An aspartate on a helix of the divalent-cation tolerance protein CutA marks this site, where it meets heavy-chain serines of the starting antibody Fv. All structures and outcomes here are model predictions, untested by experiment.

Target sequence: MNLVVLCTVPDEDSAQSIAHALVAEGLAACVNVLPRLTSVYRWEGEVTSGEELLLIIKTRQERYAALEARIKELHPYTVPEIIALPIQHGSKDYLDWLIQSTQ

Starting design: VH: EVQLVESGGGLVQPGGSLRLSCSASGFDFDFYSMHWVRQVPGKGLVWISFTYGSGSSTAYADSVRGRFIISRDNAKNTLYLEMNNLRGEDTAVYYCARSFGGISDWGQGTLVTVSS VL: DIQLTQSPDSLAVSLGERATINCKSSQSLKPKKGGAKRENWYQQRPGQPPRLLIHWADKRASGVPDRFSGSGFGTDFTLTITSLQAEDVAIYYCQQRDNNQVTFGQGTKLEIK

Backbone model:
């Protein structure tokens, strides 16, 4: 099963280093880095906001546990946002490449 | 192995200019933020500037804003610091450093002396 | 800007004993959401460039012996060295990063008693 994993990061430094490590180590086939999103959340009883970046990570189920562990090692947050969604449909050639890139 | 080698330090008179270079090897340079940090001999560390891996955004300490320009050439794996309108208080060893979970890798530094 | 004040300015500790260095921030470094723990520690041995010891307040950097540990929250942070070794003679710096500014403490000199 192929996965899209979403992970938010606080700055470009974290985004670049995590994205590079995951691809270079074969834990992800591709990471898209989306700049400048606004996160709205409750913190210490107050609704507040902050600016973050979003990583859209493509990988396969067999790599997810190692991918999550590696993100946690590199991520500056104590409890980083890491959530996975199954890829229900994708183009065959792309999904074949995804699997080949995460062997 | 990460290696950072600074160059371009030397003696310069007040009001003068100098350009420091830092040659990087042993890692994929364009994926990492880079810093300049200085240290007056016998004194503490003072952060100067950083630039993100793409060079898209930079930041400066107040003491150098408007006088110093950080830049990078990712094709040459080189970080630069252009220092203008130099003052006596800019006399220090200047370190080039990589950011990876903190300021993780440091060069040996290059000495800049601003003196009449 | 955020100021970091270390204490003590210097200390002497016997080999094998415990050393404690404190860092106090002028503003809270408490993360929002899962935001970055914004405090790090560095070692600088005589004649050498600085070395990252602890990042994100309490995580040892690669290759750092487990006798080094960091702790703290908000405005008060601590570097602890257990079982002090001769090679631990150095100046230690705390450091913080907000979004666009980096600040070091003034340094703490550690000597063997």

Numbering runs sequentially along each chain, rather than by an antibody scheme. Heavy-chain and light-chain residues belong to the binder, and the baseline is the best design so far.

## Round 1

Q: Light-chain Lys37 grazes target Pro76, and light-chain Trp56 rests against target Leu74, His75 and Pro76. Is p.Lys37Ser with p.Trp56Leu predicted to improve on the baseline?

A: No, a step backward. No reliable pose emerges, so the cause is uncertain, though leucine may cover this patch less well than tryptophan's broad ring.

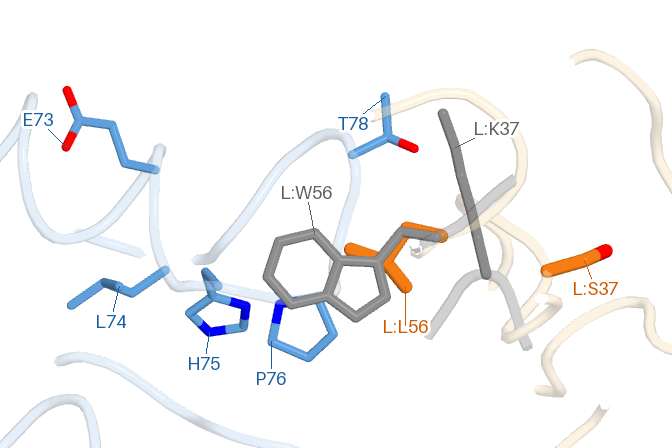
Light-chain p.Trp56Leu and p.Lys37Ser are overlaid on the earlier pose near target Leu74, His75 and Pro76, with old side chains gray, new ones orange and target residues blue. Dashes in these pictures mark polar contacts in a single prediction; a bond that most other predictions lack is treated as absent in the text.

## Round 2

Q: Light-chain Gly35 skims target Pro76 and Tyr77, while light-chain Ala36 leans on that proline. What do p.Gly35Ile and p.Ala36Gln do to predicted affinity?

A: They leave it about the same, and the baseline stays. The isoleucine's backbone hydrogen-bonds to target Thr78, but the glutamine hardly reaches the proline, and light-chain Lys30 loses its salt bridge to target Glu44. Gains and losses may cancel.

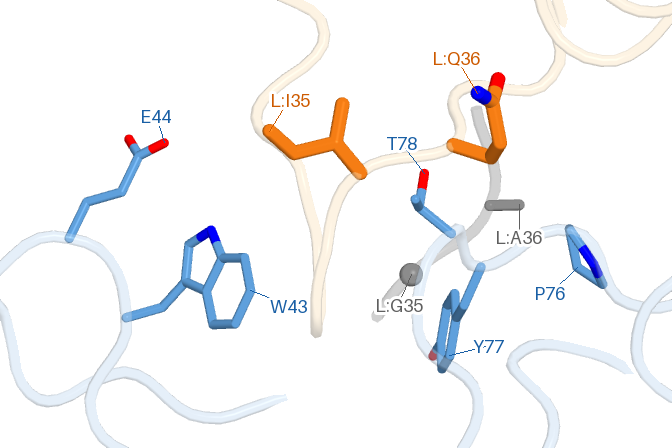
Light-chain p.Gly35Ile and p.Ala36Gln appear near target Pro76, Tyr77 and Thr78, with the old binder overlaid on the new pose.

## Round 3

Q: Heavy-chain Phe31 contacts target His20, and heavy-chain Tyr52 meets target Glu12 and Asp13. Light-chain Lys33 lies against target Tyr41 and salt-bridges Glu52 and Glu81, while light-chain Lys37 grazes target Pro76. True or false: p.Phe31Tyr, p.Tyr52Ser, p.Lys33Arg and p.Lys37Ser together are predicted to favor binding?

A: False; they are predicted to disfavor it. Without a dependable pose, contacts cannot say why. The light-chain p.Lys37Ser edit also features in round 1, making it a suspect, though it is never tried alone.

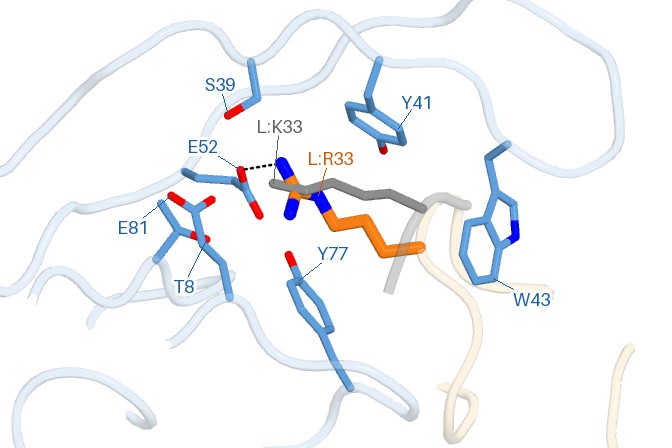
Light-chain p.Lys33Arg is shown with target Tyr41, Glu52 and Glu81.

## Round 4

Q: Heavy-chain Phe31 sits against target His20, heavy-chain Ser56 brushes target Glu12, and light-chain Lys33 pairs with target Glu52 and Glu81. Do p.Phe31Tyr, p.Ser56Glu and p.Lys33Phe help or hurt?

A: They hurt, in the prediction, and the pose is uncertain. Removing a positive charge and adding a negative one, both near target glutamates, plausibly suits this acidic surface poorly.

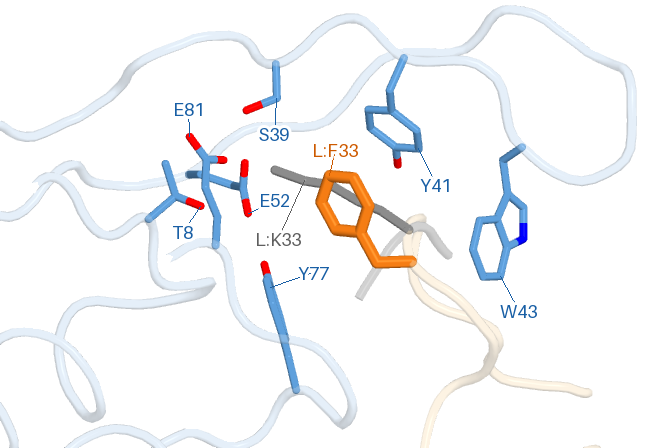
Light-chain p.Lys33Phe is overlaid on the earlier pose beside target Tyr41, Glu52 and Glu81.

## Round 5

Q: Heavy-chain Ser99 hydrogen-bonds to target Asp13, and light-chain Gly34 just reaches target Tyr77, Thr78 and Val79. Do p.Ser99Val and p.Gly34His strengthen, weaken or preserve predicted binding?

A: They strengthen it, by this estimate, and both enter the baseline. The valine packs against target Asp13. The histidine lies against target Tyr77 and Val79 and makes backbone-to-backbone hydrogen bonds with Thr78 and Val79. Neighboring CDR-L1 residues gain backbone bonds too, suggesting a closer fit between the loops, though neither edit can take sole credit.

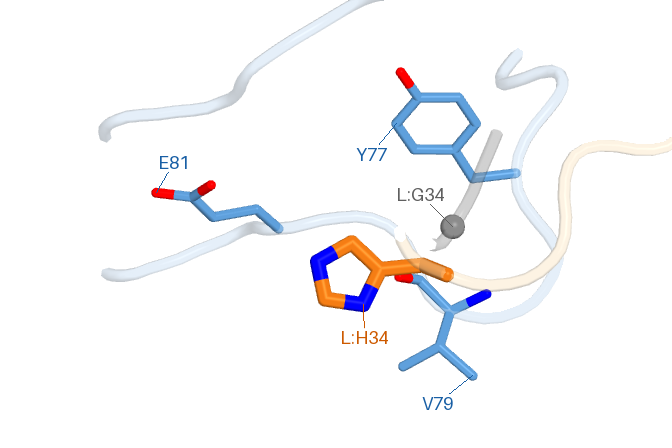
Light-chain p.Gly34His is shown with target Tyr77, Val79 and Glu81.

## Round 6

Q: The backbone of light-chain Gly35 now bonds to target Thr78. Is p.Gly35Ser predicted to be an improvement?

A: No, roughly equal, so glycine stays. The serine makes no lasting contact and nearby hydrogen bonds disappear, losses that do not explain the even result.

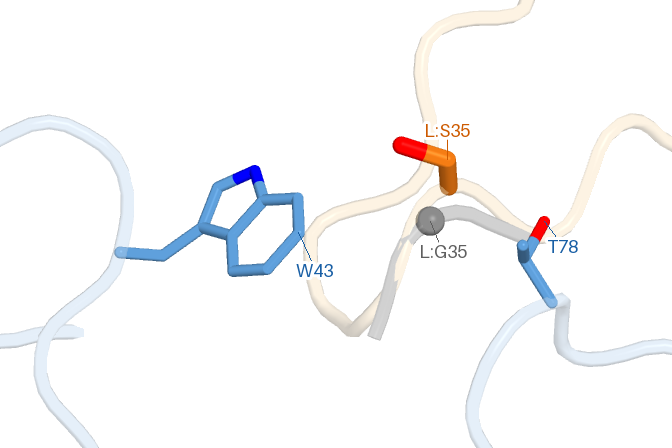
Light-chain p.Gly35Ser appears beside target Trp43 and Thr78.

## Round 7

Q: Heavy-chain Gly101, in CDR-H3, has no consistent contact with the target. What does p.Gly101Val do to computed affinity?

A: It raises it, and the edit is kept. The valine packs against target Leu74, and its backbone hydrogen-bonds to target Ser17. It probably fills space beside a hydrophobic side chain, outweighing some lost light-chain contacts.

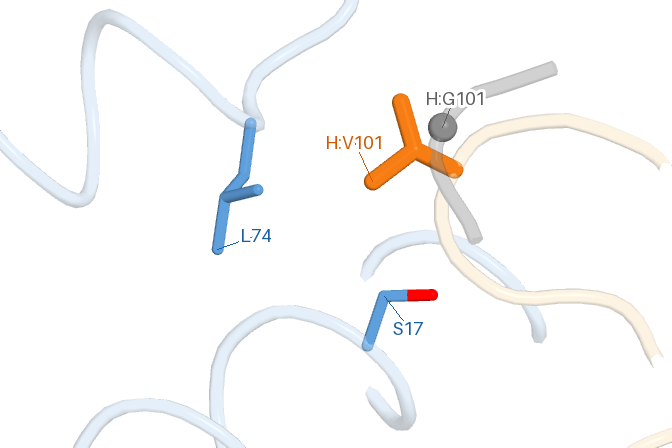
Heavy-chain p.Gly101Val is shown with target Ser17 and Leu74.

## Round 8

Q: Heavy-chain Asp28 grazes target His20, which heavy-chain Tyr32 hydrogen-bonds to and rests against. Heavy-chain Tyr52 meets target Glu12 and Asp13, and heavy-chain Phe100 covers target Ser17, Ala21 and Leu74. True or false: p.Asp28Thr, p.Tyr32Ala, p.Tyr52Trp and p.Phe100Leu are expected to favor binding?

A: False; they are expected to disfavor it strongly. No trustworthy pose results. Stripping aromatic rings from against the target helix is a plausible cause, though the bulky tryptophan could also contribute.

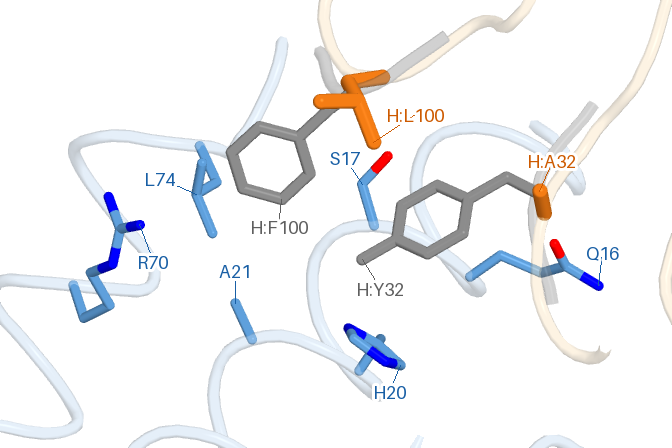
Heavy-chain p.Phe100Leu and p.Tyr32Ala appear with target Ser17, His20, Ala21 and Leu74.

## Round 9

Q: Heavy-chain Asp28 and Tyr32 still meet target His20, while light-chain Lys33 contacts target Tyr41 and Glu52. Do p.Asp28Ala, p.Tyr32Phe and p.Lys33Arg help or hurt?

A: They help, as modelled, and all carry forward. The alanine has no stable contact, and the phenylalanine stays against target His20, suggesting that the ring matters more than the hydroxyl. The arginine keeps the salt bridge to target Glu52 and lies against Trp43 as well as Tyr41, perhaps because its flat, charged end suits aromatic neighbors.

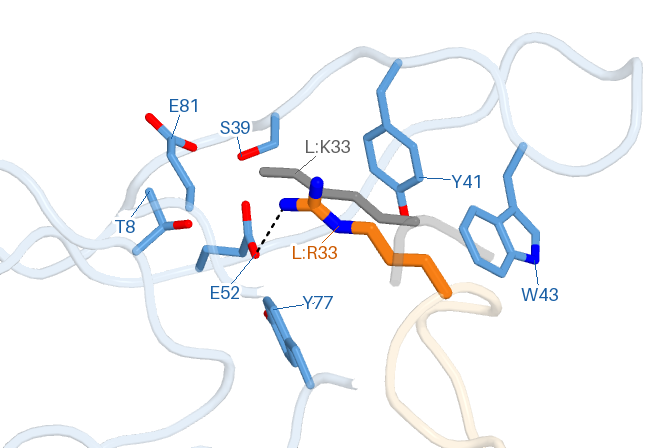
Light-chain p.Lys33Arg is shown with target Tyr41, Trp43 and Glu52.

## Round 10

Q: Heavy-chain Phe31 rests on target Gln16 and His20, and light-chain Pro31 skims target Tyr41. Light-chain Arg38 salt-bridges target Asp11 and contacts Pro76, while light-chain Lys59 brushes target Lys72 and Glu73. Do p.Phe31Tyr, p.Pro31Glu, p.Arg38Tyr and p.Lys59Arg strengthen, weaken or preserve modelled binding?

A: They strengthen it, by this estimate, and all join the baseline. Both tyrosines retain their predecessors' packing, although the salt bridge goes, and the glutamate finds no steady partner. Light-chain Arg59 packs against target Glu73 and hydrogen-bonds to the backbone of Lys72 and His75. Arginine suits the exposed carbonyls at a helix end, which may explain part of the gain.

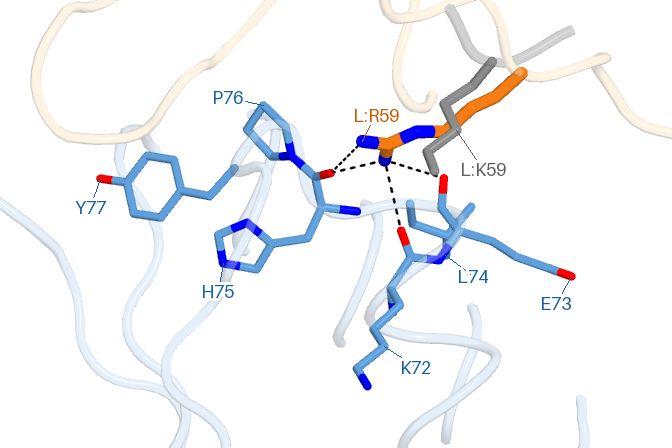
Light-chain p.Lys59Arg appears with target Lys72, Glu73 and His75.

## Round 11

Q: Heavy-chain Phe100 covers target Ser17 and Ala21, light-chain Arg33 bonds to target Tyr41, and light-chain Arg59 holds the target backbone at Lys72 and His75. Are p.Phe100Ile, p.Arg33Gly and p.Arg59Phe predicted to improve on the baseline?

A: No, a large step backward. The isoleucine and glycine make only glancing contact, and the new phenylalanine touches target Glu73 but cannot donate the arginine's hydrogen bonds. Lost packing and lost bonds probably both count.

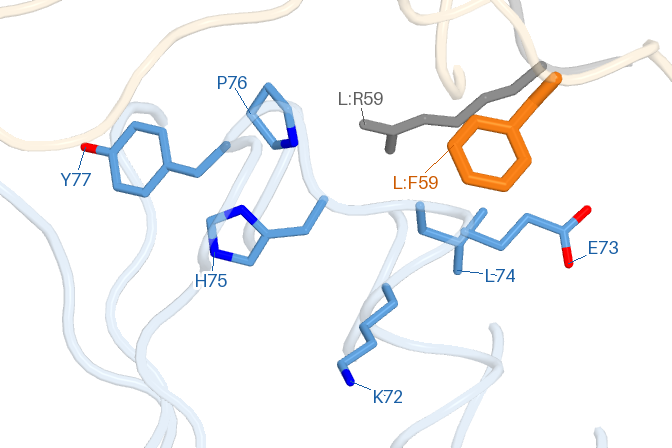
Light-chain p.Arg59Phe is shown with target Lys72, Glu73 and His75.

## Round 12

Q: Heavy-chain Val99 sits against target Asp13. What does p.Val99Ala do to predicted affinity?

A: It reduces it sharply, so valine stays. The alanine loses touch with the target, and hydrogen bonds vanish elsewhere, including that from heavy-chain Val101 to target Ser17. Valine's branched bulk may brace CDR-H3 as well as supplying contact.

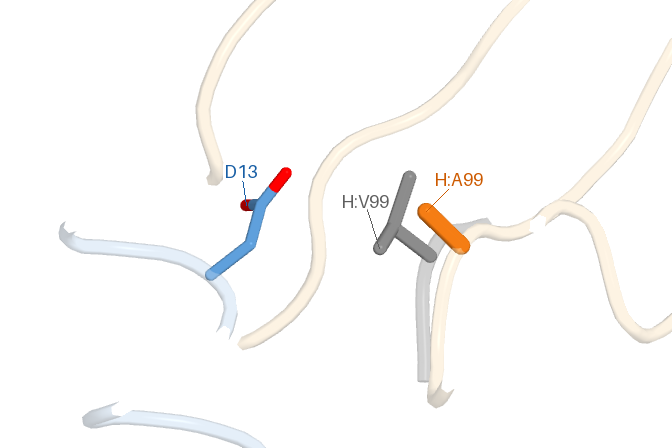
Heavy-chain p.Val99Ala appears beside target Asp13.

## Round 13

Q: Heavy-chain Tyr52, in CDR-H2, leans on target Glu12. True or false: p.Tyr52Ser is predicted to favor binding?

A: False; predicted binding is about unchanged, and the baseline stands. The serine scarcely reaches the glutamate, and light-chain Arg97 switches its salt bridge from target Asp13 to Asp11. This ring appears dispensable.

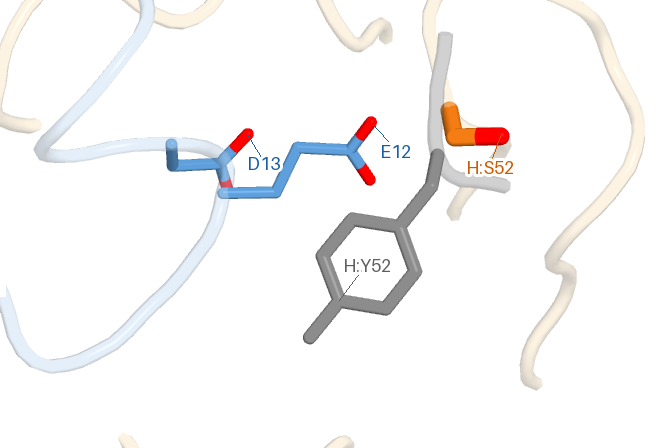
Heavy-chain p.Tyr52Ser is shown with target Glu12 and Asp13.

## Round 14

Q: Heavy-chain Phe32 rests on target Gln16 and His20, heavy-chain Tyr52 and Ser56 border target Glu12, and heavy-chain Phe100 covers target Ser17 and Ala21. Do p.Phe32Ser, p.Tyr52Asn, p.Ser56Lys and p.Phe100Leu help or hurt?

A: They hurt badly in the prediction, leaving no credible pose. As in round 8, heavy-chain positions 32 and 100 lose their rings together, which suggests that at least one is important.

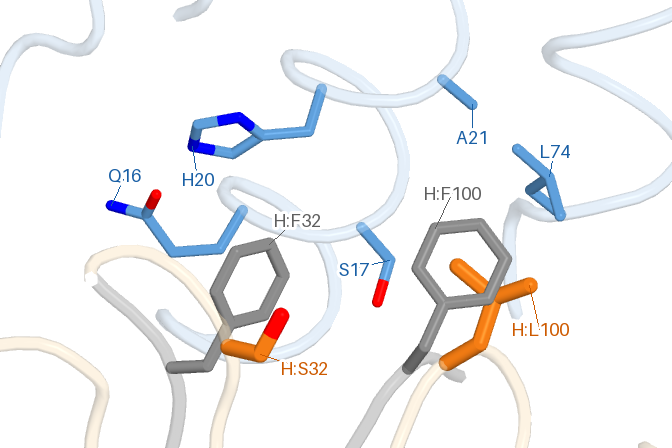
Heavy-chain p.Phe100Leu and p.Phe32Ser appear with target Gln16, Ser17, His20 and Ala21.

## Round 15

Q: Heavy-chain Tyr52 contacts target Glu12, while heavy-chain Asp30 and light-chain Val102 have no regular target partner. Do p.Asp30Gly, p.Tyr52Lys and p.Val102Tyr strengthen, weaken or preserve computed binding?

A: They strengthen it, by this estimate, and all are kept. The glycine makes no lasting contact, the lysine grazes target Glu12, and the tyrosine brushes target Asp13. Light-chain Arg97 shifts to target Asp11, but does so in round 13 without benefit. Contacts explain little here; a more positive binder may simply suit this acidic patch.

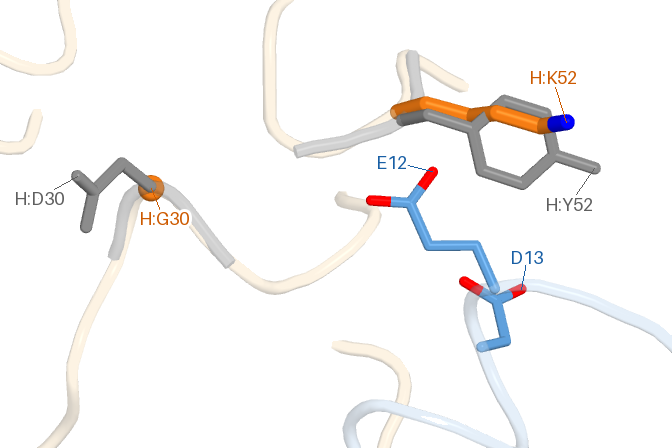
Heavy-chain p.Tyr52Lys and p.Asp30Gly are shown with target Glu12 and Asp13.

## Round 16

Q: Light-chain Arg97, in CDR-L3, salt-bridges target Asp11. Is p.Arg97Ser predicted to be an improvement?

A: No, a step backward. The serine makes no steady contact, and CDR-H3 loses interactions with target Ser17 and Ala21. The charge pair probably helps seat the binder against the helix.

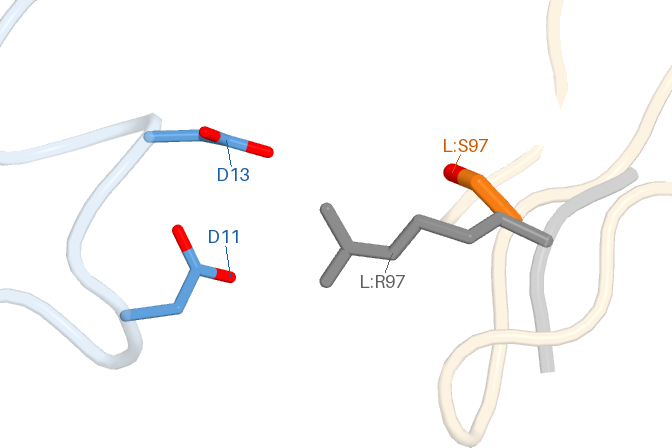
Light-chain p.Arg97Ser appears with target Asp11 and Asp13.

## What CutA wants from a binder

The best design comes from round 15 and is predicted to bind far better than the start.

Final design: VH: EVQLVESGGGLVQPGGSLRLSCSASGFAFGYFSMHWVRQVPGKGLVWISFTKGSGSSTAYADSVRGRFIISRDNAKNTLYLEMNNLRGEDTAVYYCARVFVGISDWGQGTLVTVSS VL: DIQLTQSPDSLAVSLGERATINCKSSQSLKEKRHGAKYENWYQQRPGQPPRLLIHWADRRASGVPDRFSGSGFGTDFTLTITSLQAEDVAIYYCQQRDNNQYTFGQGTKLEIK

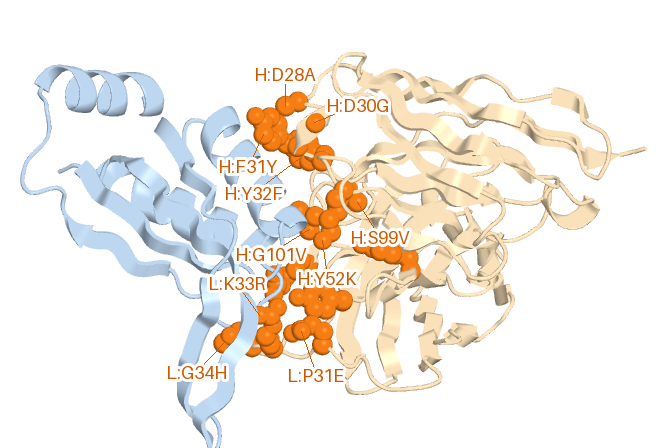
The final complex shows the target in pale blue and the binder in pale orange, with side chains that differ from the start as orange spheres.

Along the target helix from Asp13 to Ala21, the predictions favor aromatic rings at heavy-chain positions 31, 32 and 100, and valines at 99 and 101, the latter also reaching target Leu74. Single edits support the valines, whereas the case for the rings rests on contacts and combined edits.

Along target Lys72 to Thr78, they favor hydrogen bonds to the backbone from light-chain His34, Trp56 and Arg59, with light-chain Tyr38 and Trp56 against target Pro76. Near the target's acidic residues they favor positive charge, most clearly light-chain Arg97 and probably light-chain Arg33. Heavy-chain position 52 and light-chain position 35 tolerate change.

The predictions argue against shrinking heavy-chain Val99, removing the rings at heavy-chain positions 32 and 100, or trading the light-chain interface arginines at 33, 59 and 97 for uncharged side chains.